Biochemist: The target is a Tim44-like domain-containing protein from Actinoplanes.

Target sequence: MLVSLYDDATEIKRTDPNIVLVEFLGAYLTDRDDQEAELYSCKAGVEFSQLREFRDEVKRVEVNYSVGIVVAWKNLSIQVLGNRATARVDIVRTISGGGEETFDPWKFEMSDEDGWRVCSADPA

Starting nanobody: QLQLVESGGGLVQAGGSMRLSCAASRNIIGYSIGWHRQAPGKQRELVAKIYLDEASYADSVKGRFTISRDNTKNTVYLQMNSLKVEDTAVYYCAALDQFNEVFYWGQGTQVTVSS

Predicted complex (target, then binder):
Amino acid sequence: MLVSLYDDATEIKRTDPNIVLVEFLGAYLTDRDDQEAELYSCKAGVEFSQLREFRDEVKRVEVNYSVGIVVAWKNLSIQVLGNRATARVDIVRTISGGGEETFDPWKFEMSDEDGWRVCSADPA
Amino acid sequence: QLQLVESGGGLVQAGGSMRLSCAASRNIIGYSIGWHRQAPGKQRELVAKIYLDEASYADSVKGRFTISRDNTKNTVYLQMNSLKVEDTAVYYCAALDQFNEVFYWGQGTQVTVSS
């Protein structure tokens, strides 16, 4: 409460794991902004190597074929158990102007470390 | 965190048109974005929403309102045509989950339709 009285516009609220995951996906996949994504990531022990390769592949396709790829998500489901959560989500890639979509199921592990954070991401 | 700012409201005569804008602080392509409205003395109601290429509308606005997005400007629009006095309300932009529950609200913009 005191934080919202003094600096609410800059406070990152991590009380809802659904919101934290959506913010992470927006930052990491849509904006491709590592610094912003770190704000929603676990403090230690993060495992994003496979998600990084996915993002790198999107970039490679964009460059190699001179296309834009929109990355979004559908079918988000989170199961919370104590201070841990497992999320499943379909990551959707669409080539701009093409109408062609691909769906890739992913699993995210999250932890409540003084607020929810995303710790790992793996193909499901 | 995502921030949403509405603009474009004001006074319009019945039968007129108006376009509302919802500017987002980041890319919103992966978000479900809705326009809600709250008329005086009434509860807030969802009038239109968009997710990717899919739009849906409340029955009271179908055929008159169009929701759209500009992928390059992080902006969602609500085009309102054939406005009626009954459309007078504060209009809110919102980010929604898959159950249409709002997790971010904008500040709202007033639309007043005069006869």

Structural biologist: All structures and binding changes here are computational predictions, not observations.

Biochemist: Numbering each chain sequentially, how does the nanobody fare with Arg26→Lys, Asn27→Leu, Phe103→Leu and Tyr104→Val?

Structural biologist: It comes out far behind the start in the prediction. Originally, CDR1's Arg26 forms salt bridges with target Glu23 and Glu36, and its neighbour Asn27 touches target Thr30. Both CDR3 aromatics lie against target Ile19. The variant has no reliable pose, so I can't apportion blame.

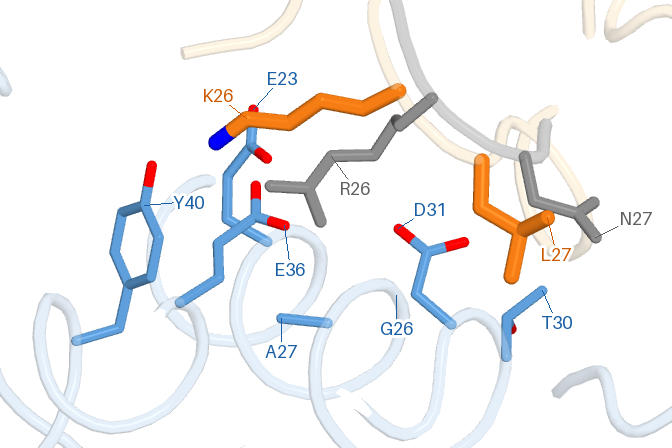
Arg26→Lys and Asn27→Leu overlaid on the earlier pose, with old side chains gray, new ones orange and target residues, including Glu23, Thr30 and Glu36, blue. Only one of the repeated predictions is pictured each time, with dashes for its possible hydrogen bonds; the discussion ignores those that don't recur across predictions.

Biochemist: What about Tyr51→Trp with Asp97→Asn?

Structural biologist: That underperforms in silico, so the start remains the incumbent. CDR2's Tyr51 rests on target Lys74 and hydrogen-bonds to the target's Trp73 backbone, while CDR3's Asp97 has no stable contact. Where their replacements sit is uncertain.

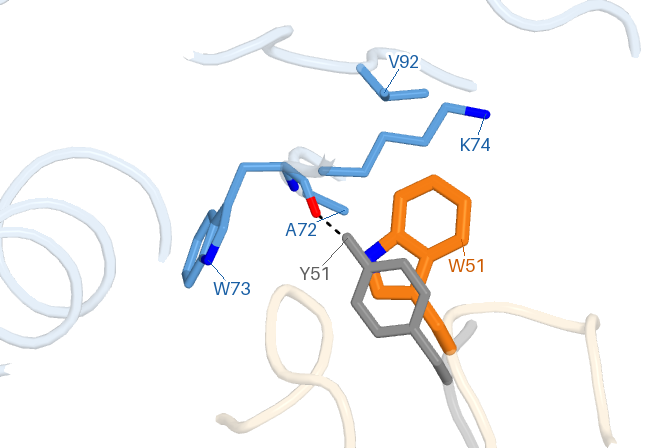
Tyr51→Trp beside target Ala72, Trp73, Lys74 and Val92.

Biochemist: And Ser32→Asn, Tyr51→Trp, Asp97→Asn and Phe99→Pro together?

Structural biologist: This design comes out far ahead in the prediction and becomes the incumbent. Trp51 keeps the backbone bond and spreads its larger ring across target Ala72, Trp73, Lys74 and Val92. Asn97 hydrogen-bonds to target Asn18 and touches Leu76, though binder Tyr104 loses target Glu23. Those two mutations fell behind as a pair, so Asn32, Pro99 or both presumably help indirectly, perhaps by shaping the loops, since neither steadily contacts the target.

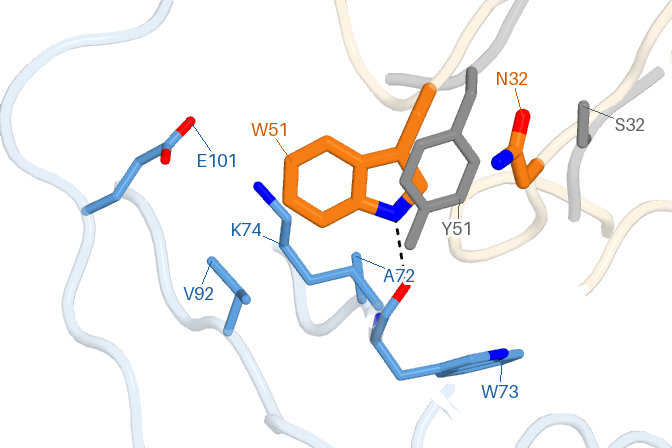
Tyr51→Trp and Ser32→Asn with target Ala72, Trp73, Lys74 and Val92.

Biochemist: What do Ser56→Asn and Phe103→Leu do?

Structural biologist: They outperform the incumbent in silico, and both are kept. Leu103 retains phenylalanine's hydrophobic contacts with target Ile19 and Val22 and adds Asn18, while binder Tyr104 regains its hydrogen bond to target Glu23. Leucine may fit this helix better, but CDR2's Asn56 could contribute despite lacking a contact.

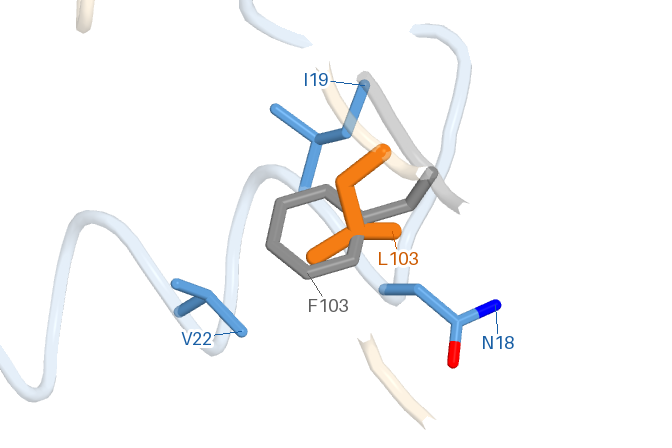
Phe103→Leu against target Asn18, Ile19 and Val22.

Biochemist: How about Gln98→Asn and Glu101→Asp in CDR3?

Structural biologist: They come out about level in the prediction, so the incumbent stays. Gln98 only grazes target Asn75 and Leu76; Asn98 bonds to the latter's backbone without evident benefit. Binder residue 101 has no lasting contact either way.

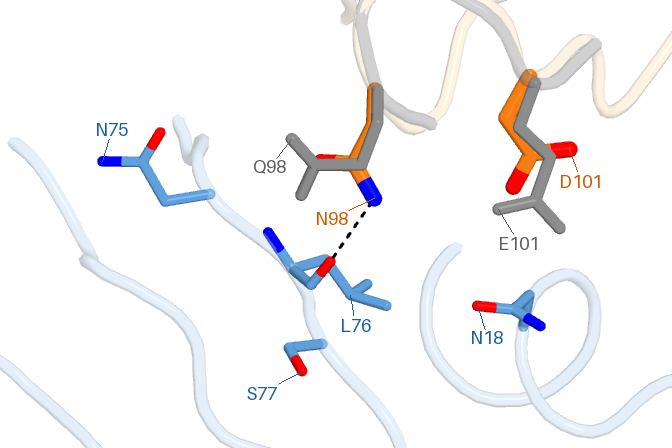
Gln98→Asn and Glu101→Asp with target Asn75 and Leu76.

Biochemist: Suppose Gln98→Asn and Glu101→Asp come with Pro99→Phe and Leu103→Tyr?

Structural biologist: Then the design underperforms in silico. Asn98 and Phe99 both reach target Asn75, and Tyr103 covers the same residues as leucine, but binder Asn97 loses target Asn18 and Leu76. The first two mutations were neutral together, so I suspect the missing proline or the bulkier tyrosine.

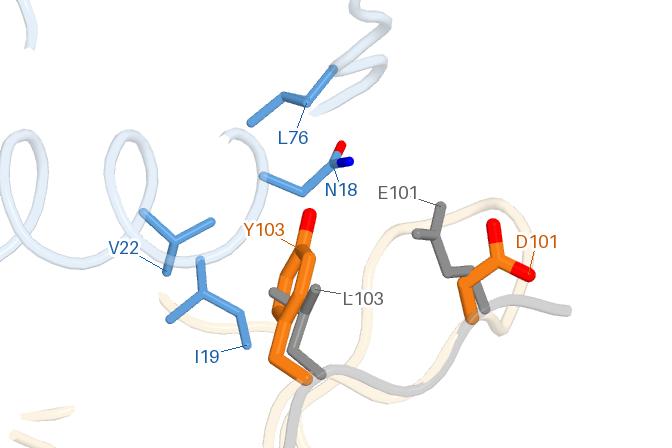
Leu103→Tyr and Glu101→Asp with target Asn18, Ile19, Val22 and Leu76.

Biochemist: What happens with Arg26→Gln and Gln98→Asp?

Structural biologist: The pair outperforms the incumbent by a wide margin in silico and is carried forward. Arg26's salt bridges, by now with target Asp31 and Glu36, give way to a hydrogen bond from Gln26 to target Glu23. Asp98 turns a glancing contact into packing and a backbone hydrogen bond at target Asn75. Binder Asn27 also switches from target Thr30 to a bond with Asp31. Well-placed hydrogen bonds may matter more than charge pairing here, though neither mutation is isolated.

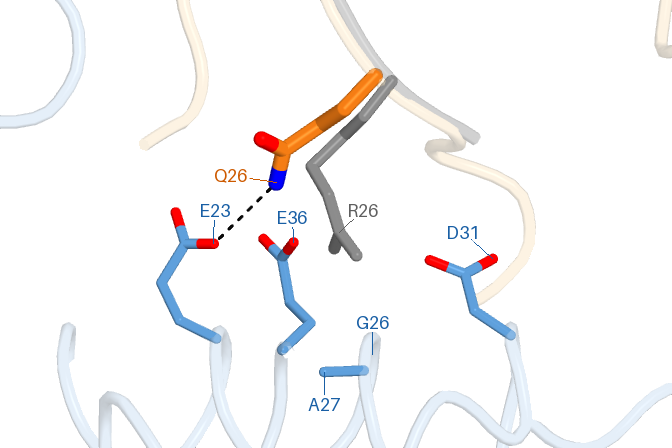
Arg26→Gln near target Glu23, Asp31 and Glu36.

Biochemist: And Trp51→Phe with Asp98→Asn?

Structural biologist: That comes out far behind in the prediction, with no dependable pose. Phenylalanine offers less surface to the target strand around Trp73, and asparagine removes the charge beside target Asn75. Either could matter.

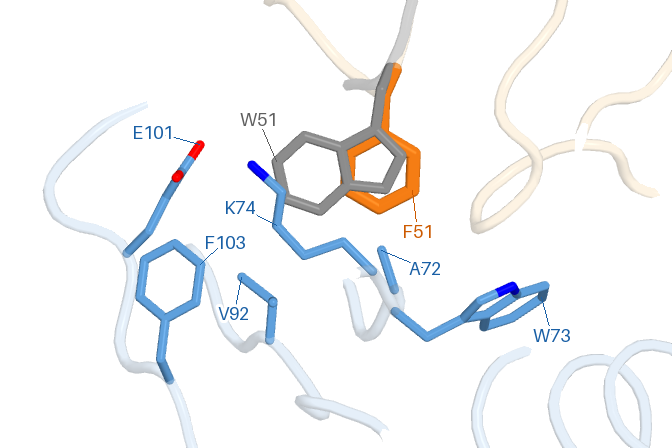
Trp51→Phe overlaid on the earlier pose, by target Trp73, Lys74 and Val92.

Biochemist: What of Trp51→Gln and Glu54→Lys, both in CDR2?

Structural biologist: They underperform heavily in silico. Lys54 replaces a like-charge approach to target Glu101 with a salt bridge, and Gln51 keeps the backbone bond. However, the ring's packing against target Trp73 and Val92 disappears, which plausibly costs more than the bridge returns.

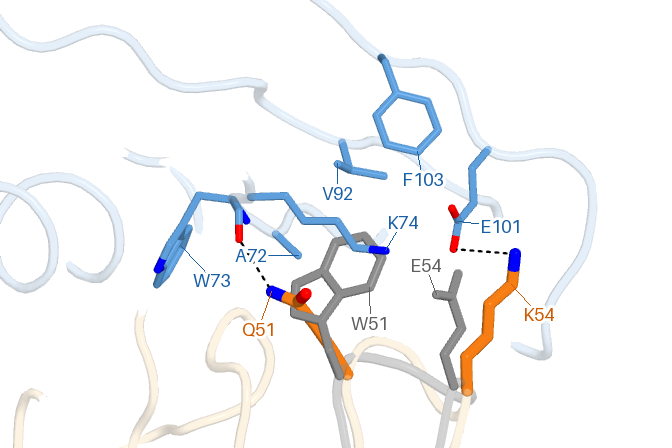
Trp51→Gln and Glu54→Lys with target Trp73, Val92 and Glu101.

Biochemist: How does Asp53→Gly with Asp98→His do?

Structural biologist: In the prediction it comes out far behind, and it can't be placed confidently. Histidine may not reproduce aspartate's fit at target Asn75. Binder Asp53 has no steady partner, but glycine could loosen CDR2.

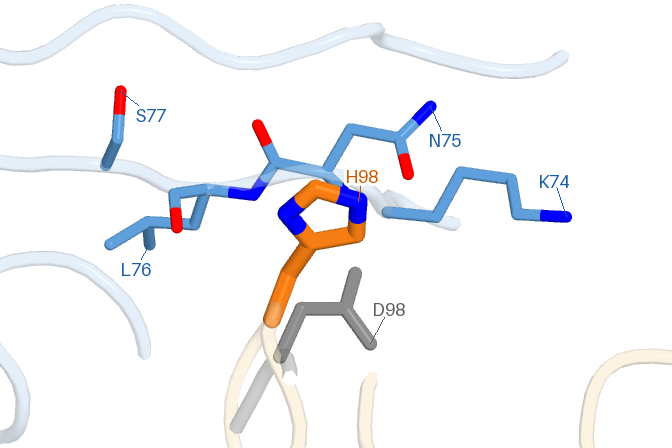
Asp98→His overlaid on the earlier pose, near target Asn75 and Leu76.

Biochemist: And Ala55→Thr plus Leu103→Tyr?

Structural biologist: This design underperforms in silico. Residue 55 in CDR2 makes no stable contact. Tyr103 keeps target Ile19 and Val22 and adds Asn18, but binder Tyr104 loses its hold on target Ile19 and Glu23. The larger ring may displace its neighbour.

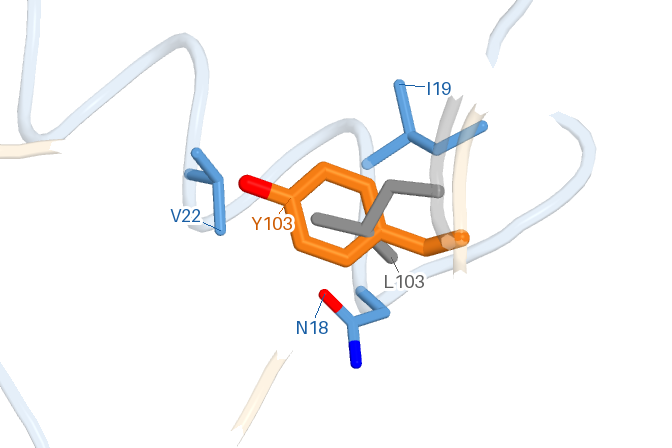
Leu103→Tyr against target Asn18, Ile19 and Val22.

Biochemist: What about Asp53→Tyr and Leu103→Thr?

Structural biologist: They come out a long way behind in the prediction. Tyr53 gains contacts with target Gly97 and Gly98, but the small, polar Thr103 only brushes target Ile19 and loses Val22. Binder Asn27 and Asn97 lose hydrogen bonds too. Poorer coverage of the helix is one likely cost.

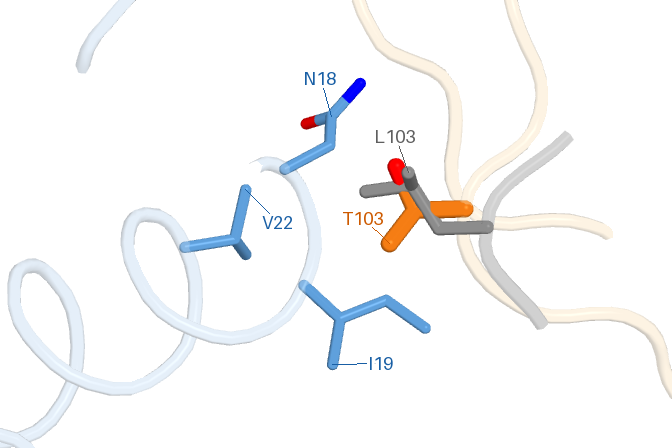
Leu103→Thr beside target Asn18, Ile19 and Val22.

Biochemist: Where do Glu54→Gly and Asp98→Phe land?

Structural biologist: Far behind the incumbent in the prediction, without a trustworthy pose. Glycine removes the acid near target Glu101 but adds flexibility, while phenylalanine may be too bulky for aspartate's polar site at target Asn75.

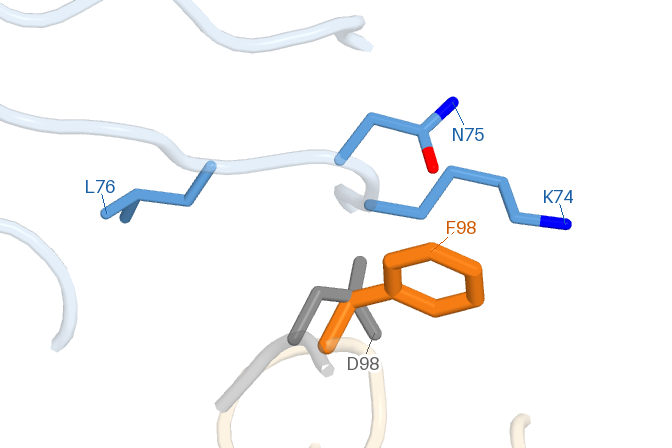
Asp98→Phe overlaid on the earlier pose, near target Lys74, Asn75 and Leu76.

Biochemist: And Gln26→Tyr with Glu54→Asp?

Structural biologist: That underperforms sharply in silico. Tyr26 still bonds to target Glu23, and the shorter Asp54 no longer approaches target Glu101. Binder Asn27 trades its bond with target Asp31 for contact with Thr30, but these shifts hardly explain so large a drop.

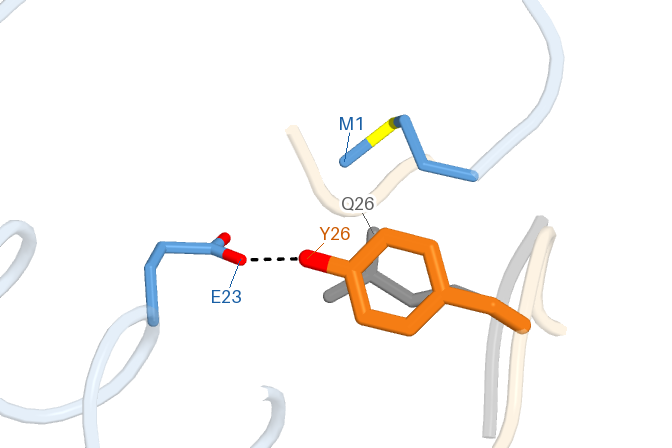
Gln26→Tyr with target Met1 and Glu23.

Biochemist: How do Trp51→Ile and Asp98→Tyr fare?

Structural biologist: They come out far behind in the prediction, and the pose is unresolved. Branched isoleucine probably can't match tryptophan's broad face on the target strand, and tyrosine puts a large ring where a short acid met target Asn75.

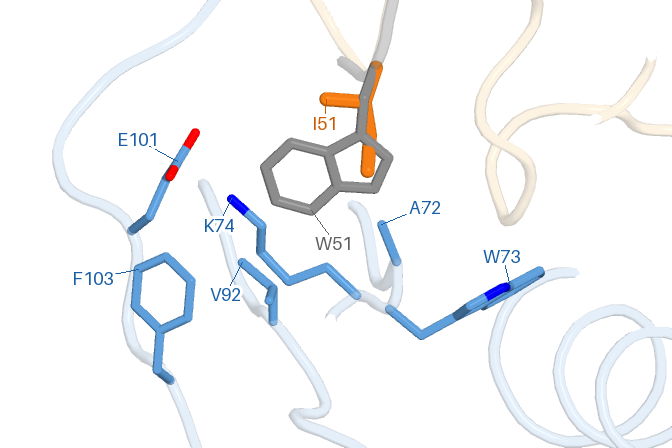
Trp51→Ile overlaid on the earlier pose, by target Ala72, Trp73 and Val92.

Biochemist: What about Tyr31→Asn, Trp51→Phe, Asp53→Gly and Leu103→Lys?

Structural biologist: The combination greatly underperforms in silico, with no convincing placement. In the incumbent, CDR1's Tyr31 lies against target Val22 and Trp73. Shrinking it and Trp51, while putting a charge where leucine meets target Ile19, probably erodes the hydrophobic centre of the interface.

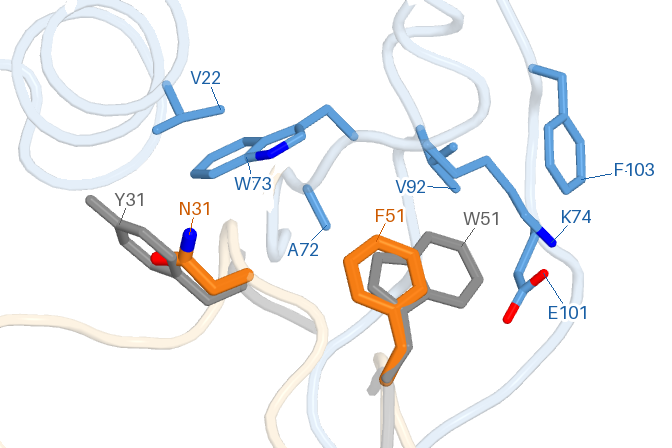
Trp51→Phe and Tyr31→Asn overlaid on the earlier pose, with target Val22, Trp73 and Val92.

Biochemist: And Tyr31→Phe, Leu52→Ile, Glu54→Arg and Tyr104→Trp?

Structural biologist: That design comes out far behind in the prediction. Phe31 and Ile52 keep and extend the old packing, and Arg54 forms a salt bridge with target Glu101. Trp104 lies along the helix but lacks tyrosine's hydrogen bond to target Glu23, and binder Asn27 loses its bond to target Asp31. Those polar losses may outweigh the gains.

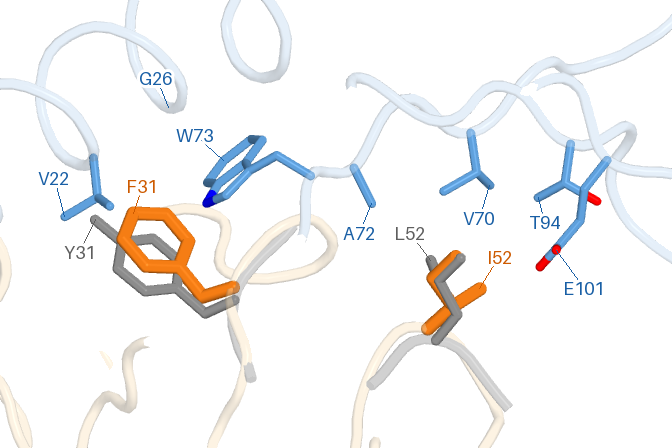
Leu52→Ile and Tyr31→Phe with target Val22, Ala72, Trp73 and Thr94.

Biochemist: What do Gly30→Phe and Trp51→Phe give?

Structural biologist: A design that underperforms severely in silico and has no settled pose. CDR1's Gly30 skims target Val71, Ala72 and Trp73, so a ring may not fit there, and tryptophan's wide contact is probably reduced too.

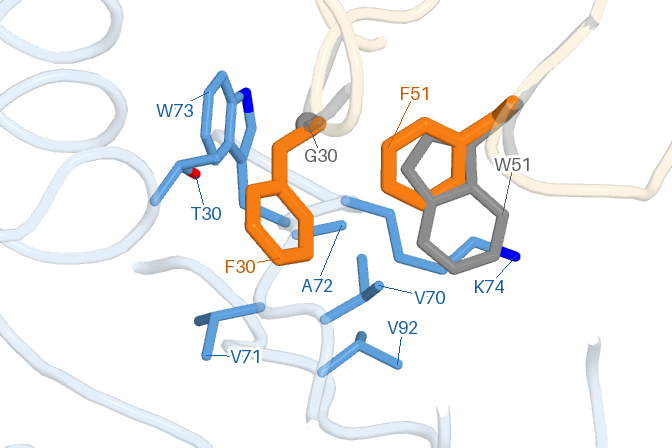
Trp51→Phe and Gly30→Phe overlaid on the earlier pose, by target Val71, Ala72 and Trp73.

Biochemist: Which design is best overall?

Structural biologist: The incumbent carrying Arg26→Gln, Ser32→Asn, Tyr51→Trp, Ser56→Asn, Asp97→Asn, Gln98→Asp, Phe99→Pro and Phe103→Leu. It comes out far ahead of the start in the prediction, with a confidently modelled interface.

Its sequence: QLQLVESGGGLVQAGGSMRLSCAASQNIIGYNIGWHRQAPGKQRELVAKIWLDEANYADSVKGRFTISRDNTKNTVYLQMNSLKVEDTAVYYCAALNDPNEVLYWGQGTQVTVSS

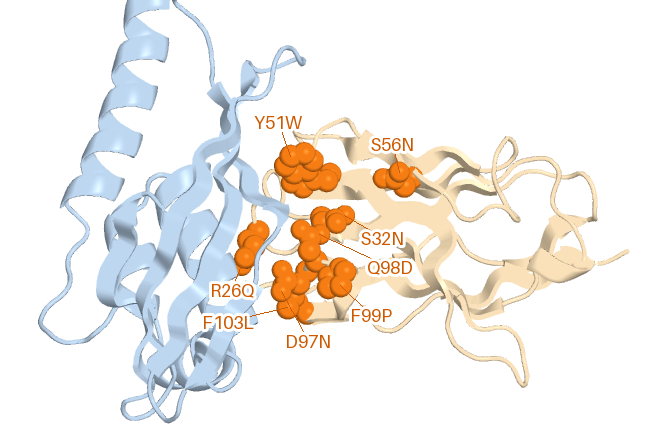
The final complex, with the target pale blue, the binder pale orange and side chains that differ from the start as orange spheres.

Biochemist: So what does this target want from a binder?

Structural biologist: The predictions favor a hydrophobic centre: a broad tryptophan at binder position 51 over target Ala72 to Lys74 and Val92, an aromatic at 31 against target Val22 and Trp73, and leucine at 103 on target Ile19 and Val22. Around it they favor hydrogen bonds, from Gln26 and Tyr104 to target Glu23, Asn27 to target Asp31, Asn97 to target Asn18, and Asp98 to the target's Asn75 backbone. Binder Asn32 and Pro99 may offer indirect support.

They argue against shrinking binder residue 51, putting rings at 30 or 98, making 103 polar, or sacrificing packing and hydrogen bonds for a salt bridge to target Glu101. Because the mutations come in groups, each single-position preference remains an inference.